User: A phenylalanine sits on a helix at the target site, among leucines, an isoleucine and a tyrosine, with aspartates nearby. The target is an immunity protein from the Klebsiella/Raoultella group, possibly just one domain of it, and the binder is a 65-residue minibinder.

Target sequence: MSDIELERFKTMLREESIDDLLTALAYKMPLHRLDPLIIRGRTEHITNSELIESFDRLYKAGILMTGENGQVVKGPKWVEPEFVKTEKYFPHPR

Starting binder: MSEDWSPEDRQAYERLKKAEQAPPSERLAMARRVYKEYVKAKGQSFGMTAYIKGMIFKLEKEAAQ

The predicted pose of the binder on its target:
């Protein structure tokens, strides 16, 4: 990953809402890897309760759900966050 | 993790695995008890908390058919 791409990724973690970050990332990587990325990426302290509350909102809304193997997957109401749709940080997201 | 799995995390995982193997009519109640006991034991891992709660959501949907 280039220095420019890394800075854009850090900016994404810092500026986008927790709900949008989980929507975009939680189905792509294990939560134990995602947790420290979000916490270390934010300028303010994020509590476990705030992460859990966001997770609860997304599950109740049907945006995320638990798959057959216990993993987080896209739910039936999953919607691509605006920052992903507009390629705000990465022109060719992977 | 750089930290060992806490005893609370390990216990919650094992209890949730047992709940998944129980008769379908018992699974939701058992999973809810796993969460209650994890909180009572001062379990703090976001990942384990989310895993337990995600399973509870799944089982609630299954119970509603």
């Amino acid at each position: 990953m280039s220095d420019i791409e890394l800075e854009r990724f850090k900016t994404m973690l810092r500026e986008e809402s927790i709900d949008d970050l989980l929507t975009a990332l939680a189905y792509k990587m294990p939560l134990h890897r995602l947790d420290p990325l979000i916490i270390r990426g934010r300028t303010e302290h994020i509590t476990n309760s705030e992460l859990i509350e966001s997770f609860d909102r997304l599950y109740k809304a049907g945006i995320l759900m638990t798959g057959e193997n216990g993993q987080v997957v896209k739910g039936p109401k999953w919607v691509e966050p605006e920052f992903v749709k507009t390629e705000k940080y990465f022109p060719h997201p992977r | 993790m750089s930290e060992d799995w806490s005893p609370e995390d390990r216990q919650a995982y094992e209890r949730l695995k047992k709940a998944e193997q129980a008769p379908p009519s018992e699974r939701l109640a058992m999973a809810r008890r796993v969460y209650k006991e994890y909180v009572k034991a001062k379990g703090q891992s976001f990942g384990m908390t989310a895993y337990i709660k995600g399973m509870i959501f799944k089982l609630e949907k299954e119970a509603a058919q």

How do they meet?

Advisor: That phenylalanine is target F55, and binder helix 3 lays F46 and A50 against it. Further along, binder K53 forms a salt bridge with target D56, and binder F57 rests on target Y59 and K60. All the structures and binding effects here are computed, and none is measured.

User: The first round tries A50→G in helix 3. What happens?

Advisor: Predicted affinity falls sharply. The alanine's methyl group touches target F55, and with glycine the binder has no reliable placement. Lost packing or a more flexible helix could be responsible. The starting sequence remains the working design.

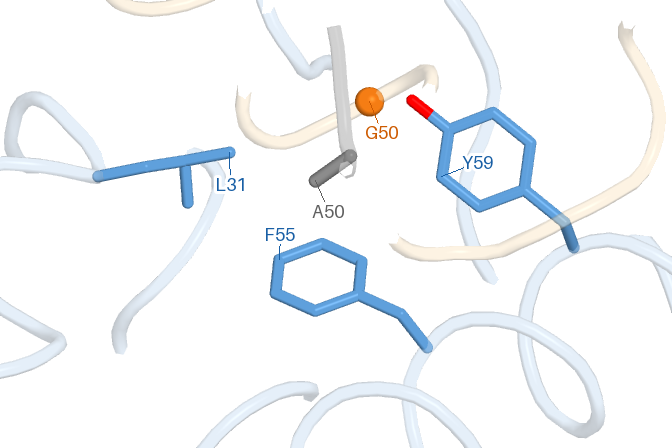
Close-up of A50→G near target L31, F55 and Y59, with the old side chain gray, the new one orange and target residues blue. In every panel, a dashed line is a polar contact in that particular model; the discussion ignores those that don't recur across predictions.

User: What about Y51→T/M55→R, in the same helix?

Advisor: The pair is favored by the calculation and becomes the working design. Binder Y51 lies against target G70, whereas threonine only grazes target L31. Binder R55, like the methionine, brushes target T66, and it also approaches E68 and G70. The backbones of binder F46 and G47 gain hydrogen bonds to target D35. Those bonds, or a positive charge near E68, may help, but neither mutation can be credited alone.

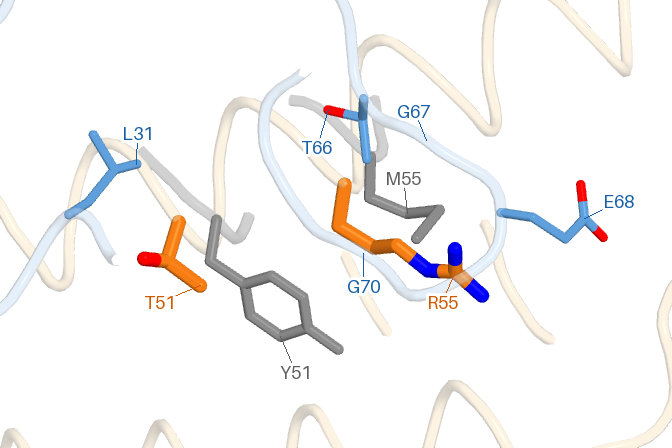
Y51→T/M55→R with target L31, T66, E68 and G70.

User: How does A50→Q fare?

Advisor: It is a poorer predicted binder. Glutamine reaches target L31 as well as F55, but the binder shifts. It gains contacts with target H32 and N48, while binder F46 loses packing against target L22 and D35, and binder T49 leaves target I52. The longer side chain seems to displace the helix.

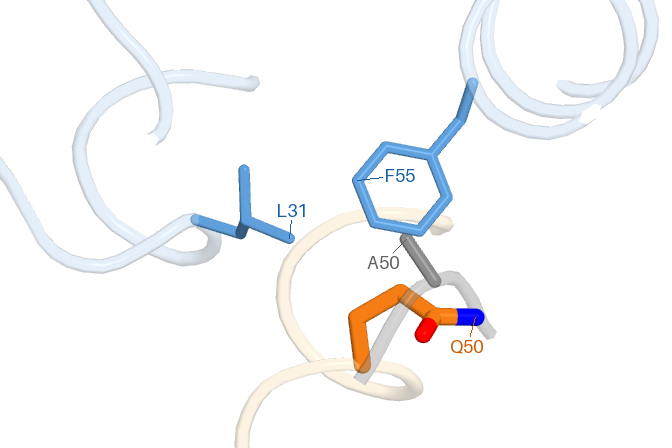
A50→Q beside target L31 and F55.

User: And R55→K?

Advisor: The modelled interaction gets weaker, so arginine stays. Lysine still skims target T66 and G70 but no longer reaches E68. Both residues are positive, so arginine's longer reach toward that glutamate may matter, though the contacts are faint.

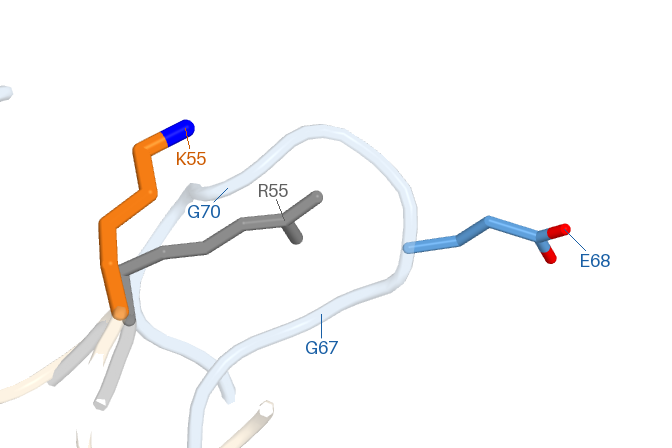
R55→K near target G67, E68 and G70.

User: What does K53→R/R55→K do to helix 3?

Advisor: Its predicted effect is strongly negative. Binder R53 retains the salt bridge to target D56 and the contact with I52, but loses lysine's packing against D56. Binder K55 only grazes target T66. Since R55→K alone costs less, K53→R probably adds a penalty, perhaps because its broad tip fits less snugly.

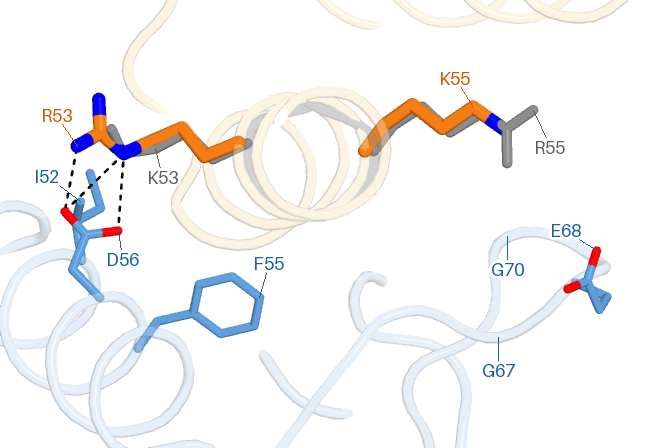
K53→R/R55→K with target I52, D56, E68 and G70.

User: Suppose a loop mutation joins a helix one, as in E3→L/A50→W?

Advisor: That is a much poorer predicted binder. In the working design, binder E3 touches target H32 and binder A50 touches target F55, but the variant cannot be placed with confidence. Crowding by tryptophan is plausible, although this round does not separate the mutations.

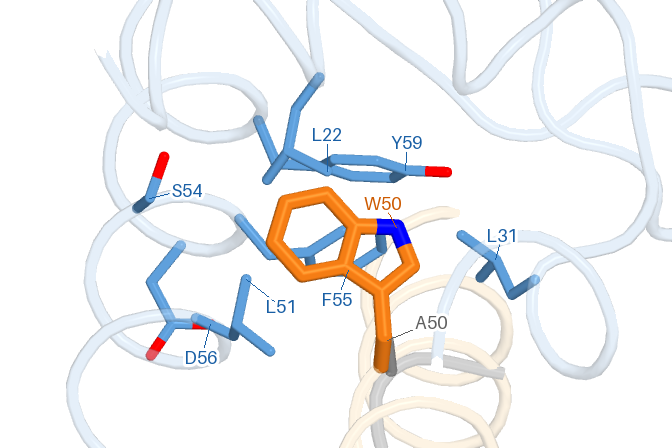
A50→W laid onto the earlier pose, among target L22, L31, L51 and F55.

User: What comes of S45→G/A50→K?

Advisor: The calculation strongly disfavors it. Binder S45, in the loop before helix 3, lightly touches target D35 and N48, and after the mutations no dependable binding arrangement emerges. Burying lysine's charge beside target F55 could be costly, and glycine could loosen the loop.

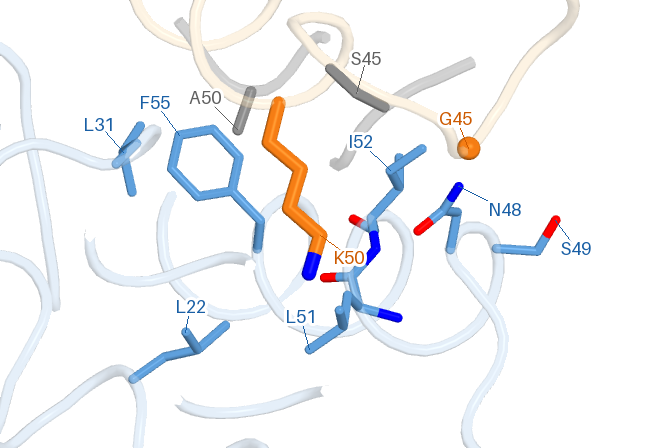
S45→G/A50→K laid onto the earlier pose, with target L31, N48, I52 and F55.

User: How about F57→K, further along helix 3?

Advisor: Predicted affinity drops steeply. The binder's ring lies against target Y59 and K60, and with lysine the complex is uncertain. The mutation removes a broad hydrophobic surface and may put a positive charge beside the target's own lysine.

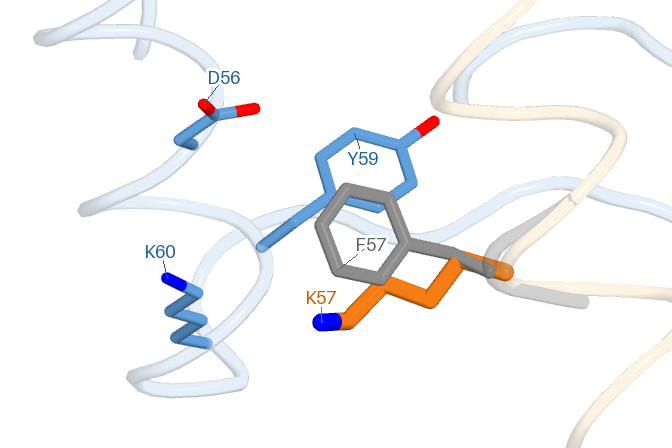
F57→K laid onto the earlier pose, near target D56, Y59 and K60.

User: And A50→G/F57→Y?

Advisor: Predicted affinity is about unchanged, and the working design stays as it is. The binder shifts, with G50 grazing target L31 instead of F55, and Y57 moving from target Y59 and K60 to T66. Binder D4 gains a salt bridge to target R40 and binder Y13 meets target H32, while some packing on target L22 and I52 is lost. Given the heavy cost of A50→G alone, tyrosine appears to compensate, perhaps by supporting this other arrangement.

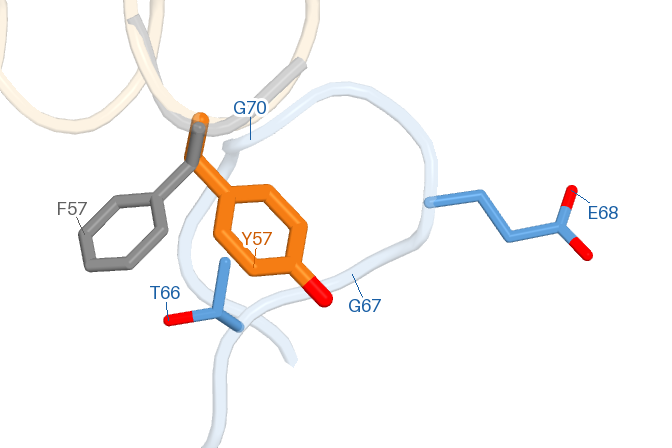
F57→Y near target T66, G67, E68 and G70, with the old binder laid onto the new pose.

User: What does G54→A do in that helix?

Advisor: The modelled interaction gets stronger, and the mutation joins the working design. The backbone hydrogen bond to target T66 persists, and the added methyl group meets target F55, although binder F46 loses touch with target L31. Alanine probably fills a small hydrophobic gap and may also steady the helix.

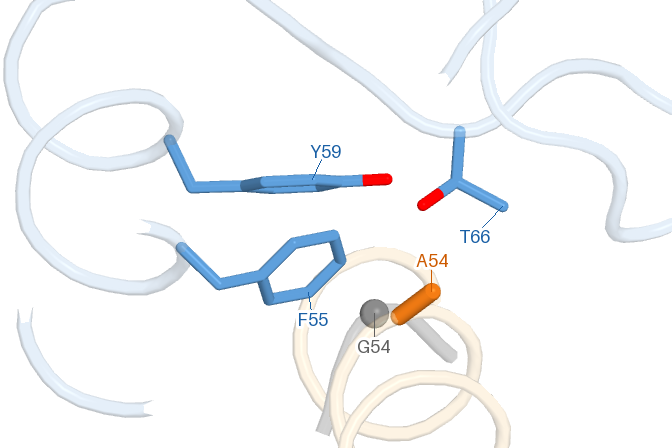
G54→A beside target F55, Y59 and T66.

User: From there, what about F46→M/R55→Y?

Advisor: The predicted effect is large and negative, with no trustworthy placement for the variant. Binder F46 nestles among target L22, D35, L51, I52 and F55, while binder R55 now only brushes target G70. That makes the loss of the F46 ring the likelier cause, but the tyrosine may contribute.

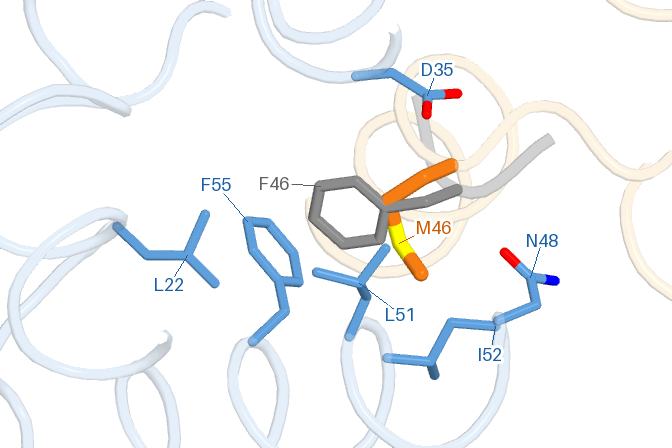
F46→M laid onto the earlier pose, among target L22, D35, L51, I52 and F55.

User: And F46→I by itself?

Advisor: It is a far poorer predicted binder, and its position on the target is unresolved. Isoleucine is hydrophobic too, but it is shorter and branches near the backbone. It probably cannot span the pocket between target L22 and F55 as the flat ring does.

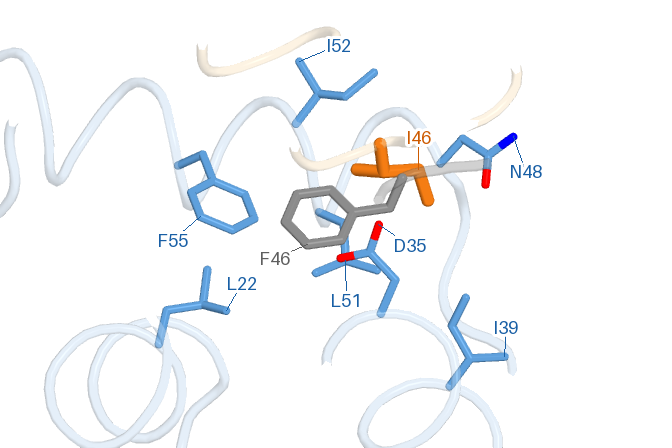
F46→I with target L22, D35, L51, I52 and F55.

User: How does a round with A50→F turn out?

Advisor: It is heavily disfavored by the calculation. Alanine now touches target L31 and F55, and phenylalanine extends to L22, L34, D35 and L51 as well. However, binder F46 loses target L22 and L51 and its backbone hydrogen bond to D35. The two rings apparently compete for one pocket, and new contacts with target P36 and E68 do not make up for it.

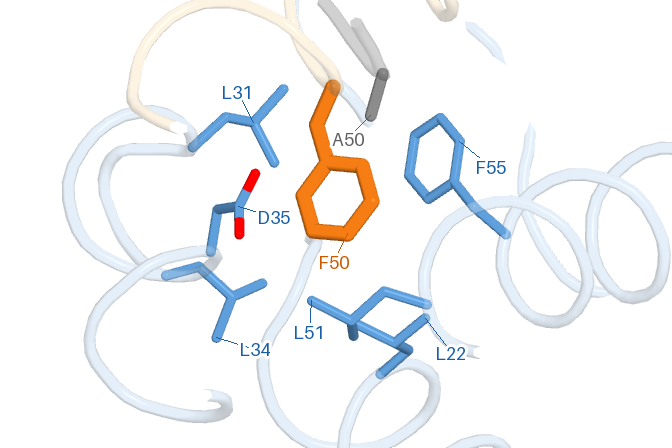
A50→F among target L22, L31, L34, D35, L51 and F55.

User: What about W5→Y, in the binder's N-terminal loop?

Advisor: The predicted effect is roughly neutral, and W5 is retained. Either ring rests against target H32, and tyrosine adds a hydrogen bond to it. That bond may merely replace one with water.

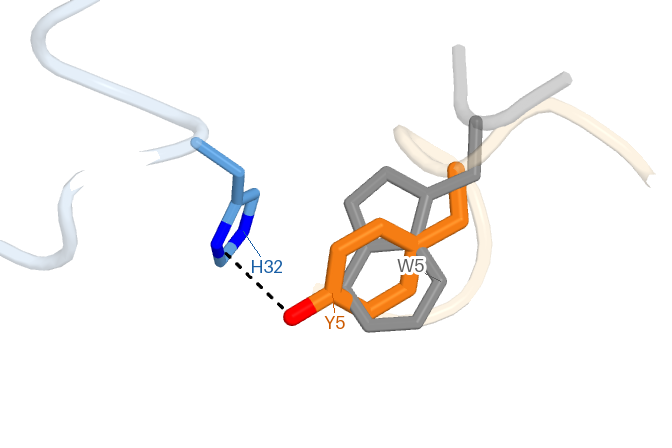
W5→Y beside target H32.

User: What happens with A50→I?

Advisor: The modelled interaction gets much weaker, and no convincing complex appears. Alanine fits against target L31 and F55, where a branched side chain probably lacks room. With the glutamine and phenylalanine results, this suggests a tight size limit.

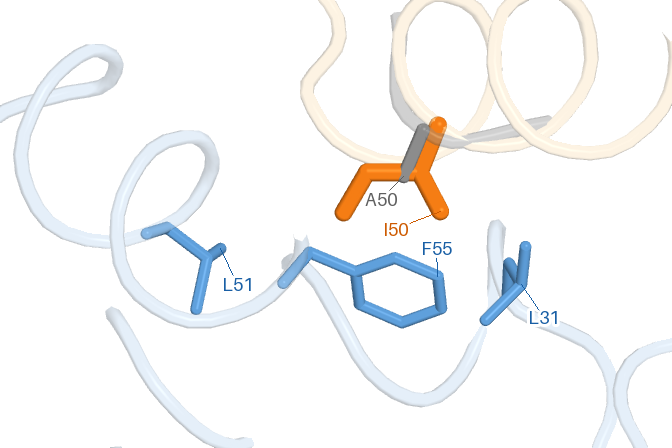
A50→I near target L31, L51 and F55.

User: And Q44→H/A54→H, in helix 3 and the loop before it?

Advisor: Predicted affinity falls a long way. Binder Q44 and A54 make backbone hydrogen bonds to target N48 and T66, respectively, and A54 also touches target F55. The variant has no reliable pose. Histidine may be too bulky at binder position 54, but its effect is not isolated.

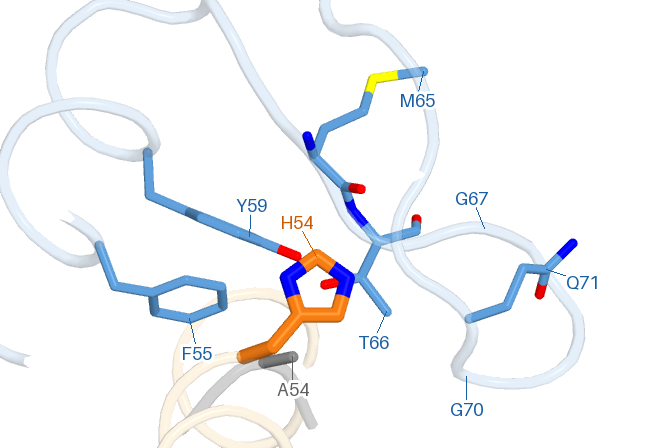
A54→H laid onto the earlier pose, near target F55, Y59, M65 and T66.

User: What about the loop mutations S2→P/Q44→R?

Advisor: Predicted affinity rises, and both enter the working design. Binder S2 has no steady partner, whereas proline rests against target H32. Binder R44 keeps the backbone hydrogen bond to target N48, and binder F46 regains target L31. Proline's ring may add packing and stiffen the loop, but the contacts do not show what arginine contributes, and neither is tested alone.

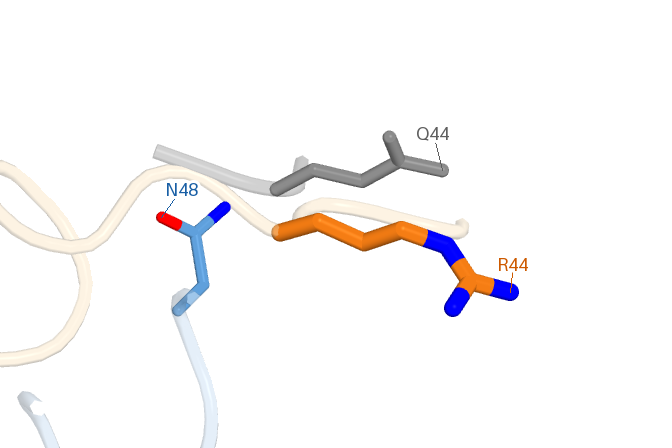
Q44→R beside target N48.

User: Which design comes out best overall?

Advisor: The one carrying S2→P/Q44→R/Y51→T/G54→A/M55→R. It is a far better predicted binder than the start, and its interface is modelled with confidence.

Final sequence: MPEDWSPEDRQAYERLKKAEQAPPSERLAMARRVYKEYVKAKGRSFGMTATIKARIFKLEKEAAQ

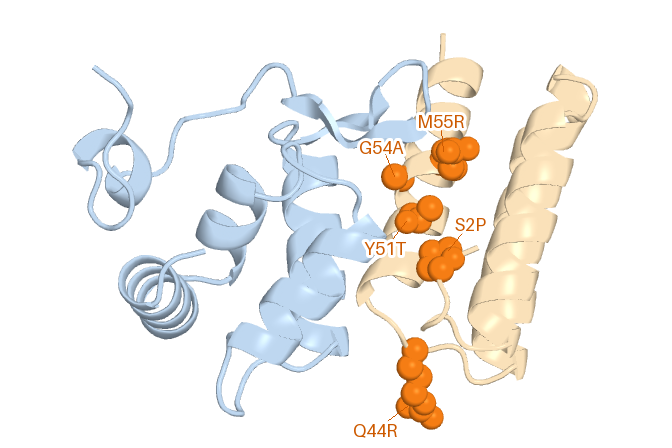
The whole final complex, with the target pale blue, the binder pale orange and side chains that differ from the start as orange spheres.

User: So what does this target want from a binder?

Advisor: The predictions favor a helix that combines a large anchor with small neighbors. Binder F46 fills the pocket lined by target L22, L31, L51, I52 and F55, while binder A50 and A54 sit closely against that same F55. Backbone hydrogen bonds to target D35, N48 and T66 surround this core.

Around it, they favor binder K53 paired with target D56, an aromatic ring at binder position 57, and arginine over lysine at binder position 55. Binder P2 and a tryptophan or tyrosine at position 5 cover target H32. The support for binder P2, R44 and T51 comes only from paired mutations.

The calculations argue against anything larger than alanine at binder position 50, glycine there on its own, isoleucine at 46 and lysine at 57. Less certainly, they disfavor methionine at 46, arginine at 53 and histidine at 54. Extra contacts are not expected to help when they come at the cost of unseating binder F46.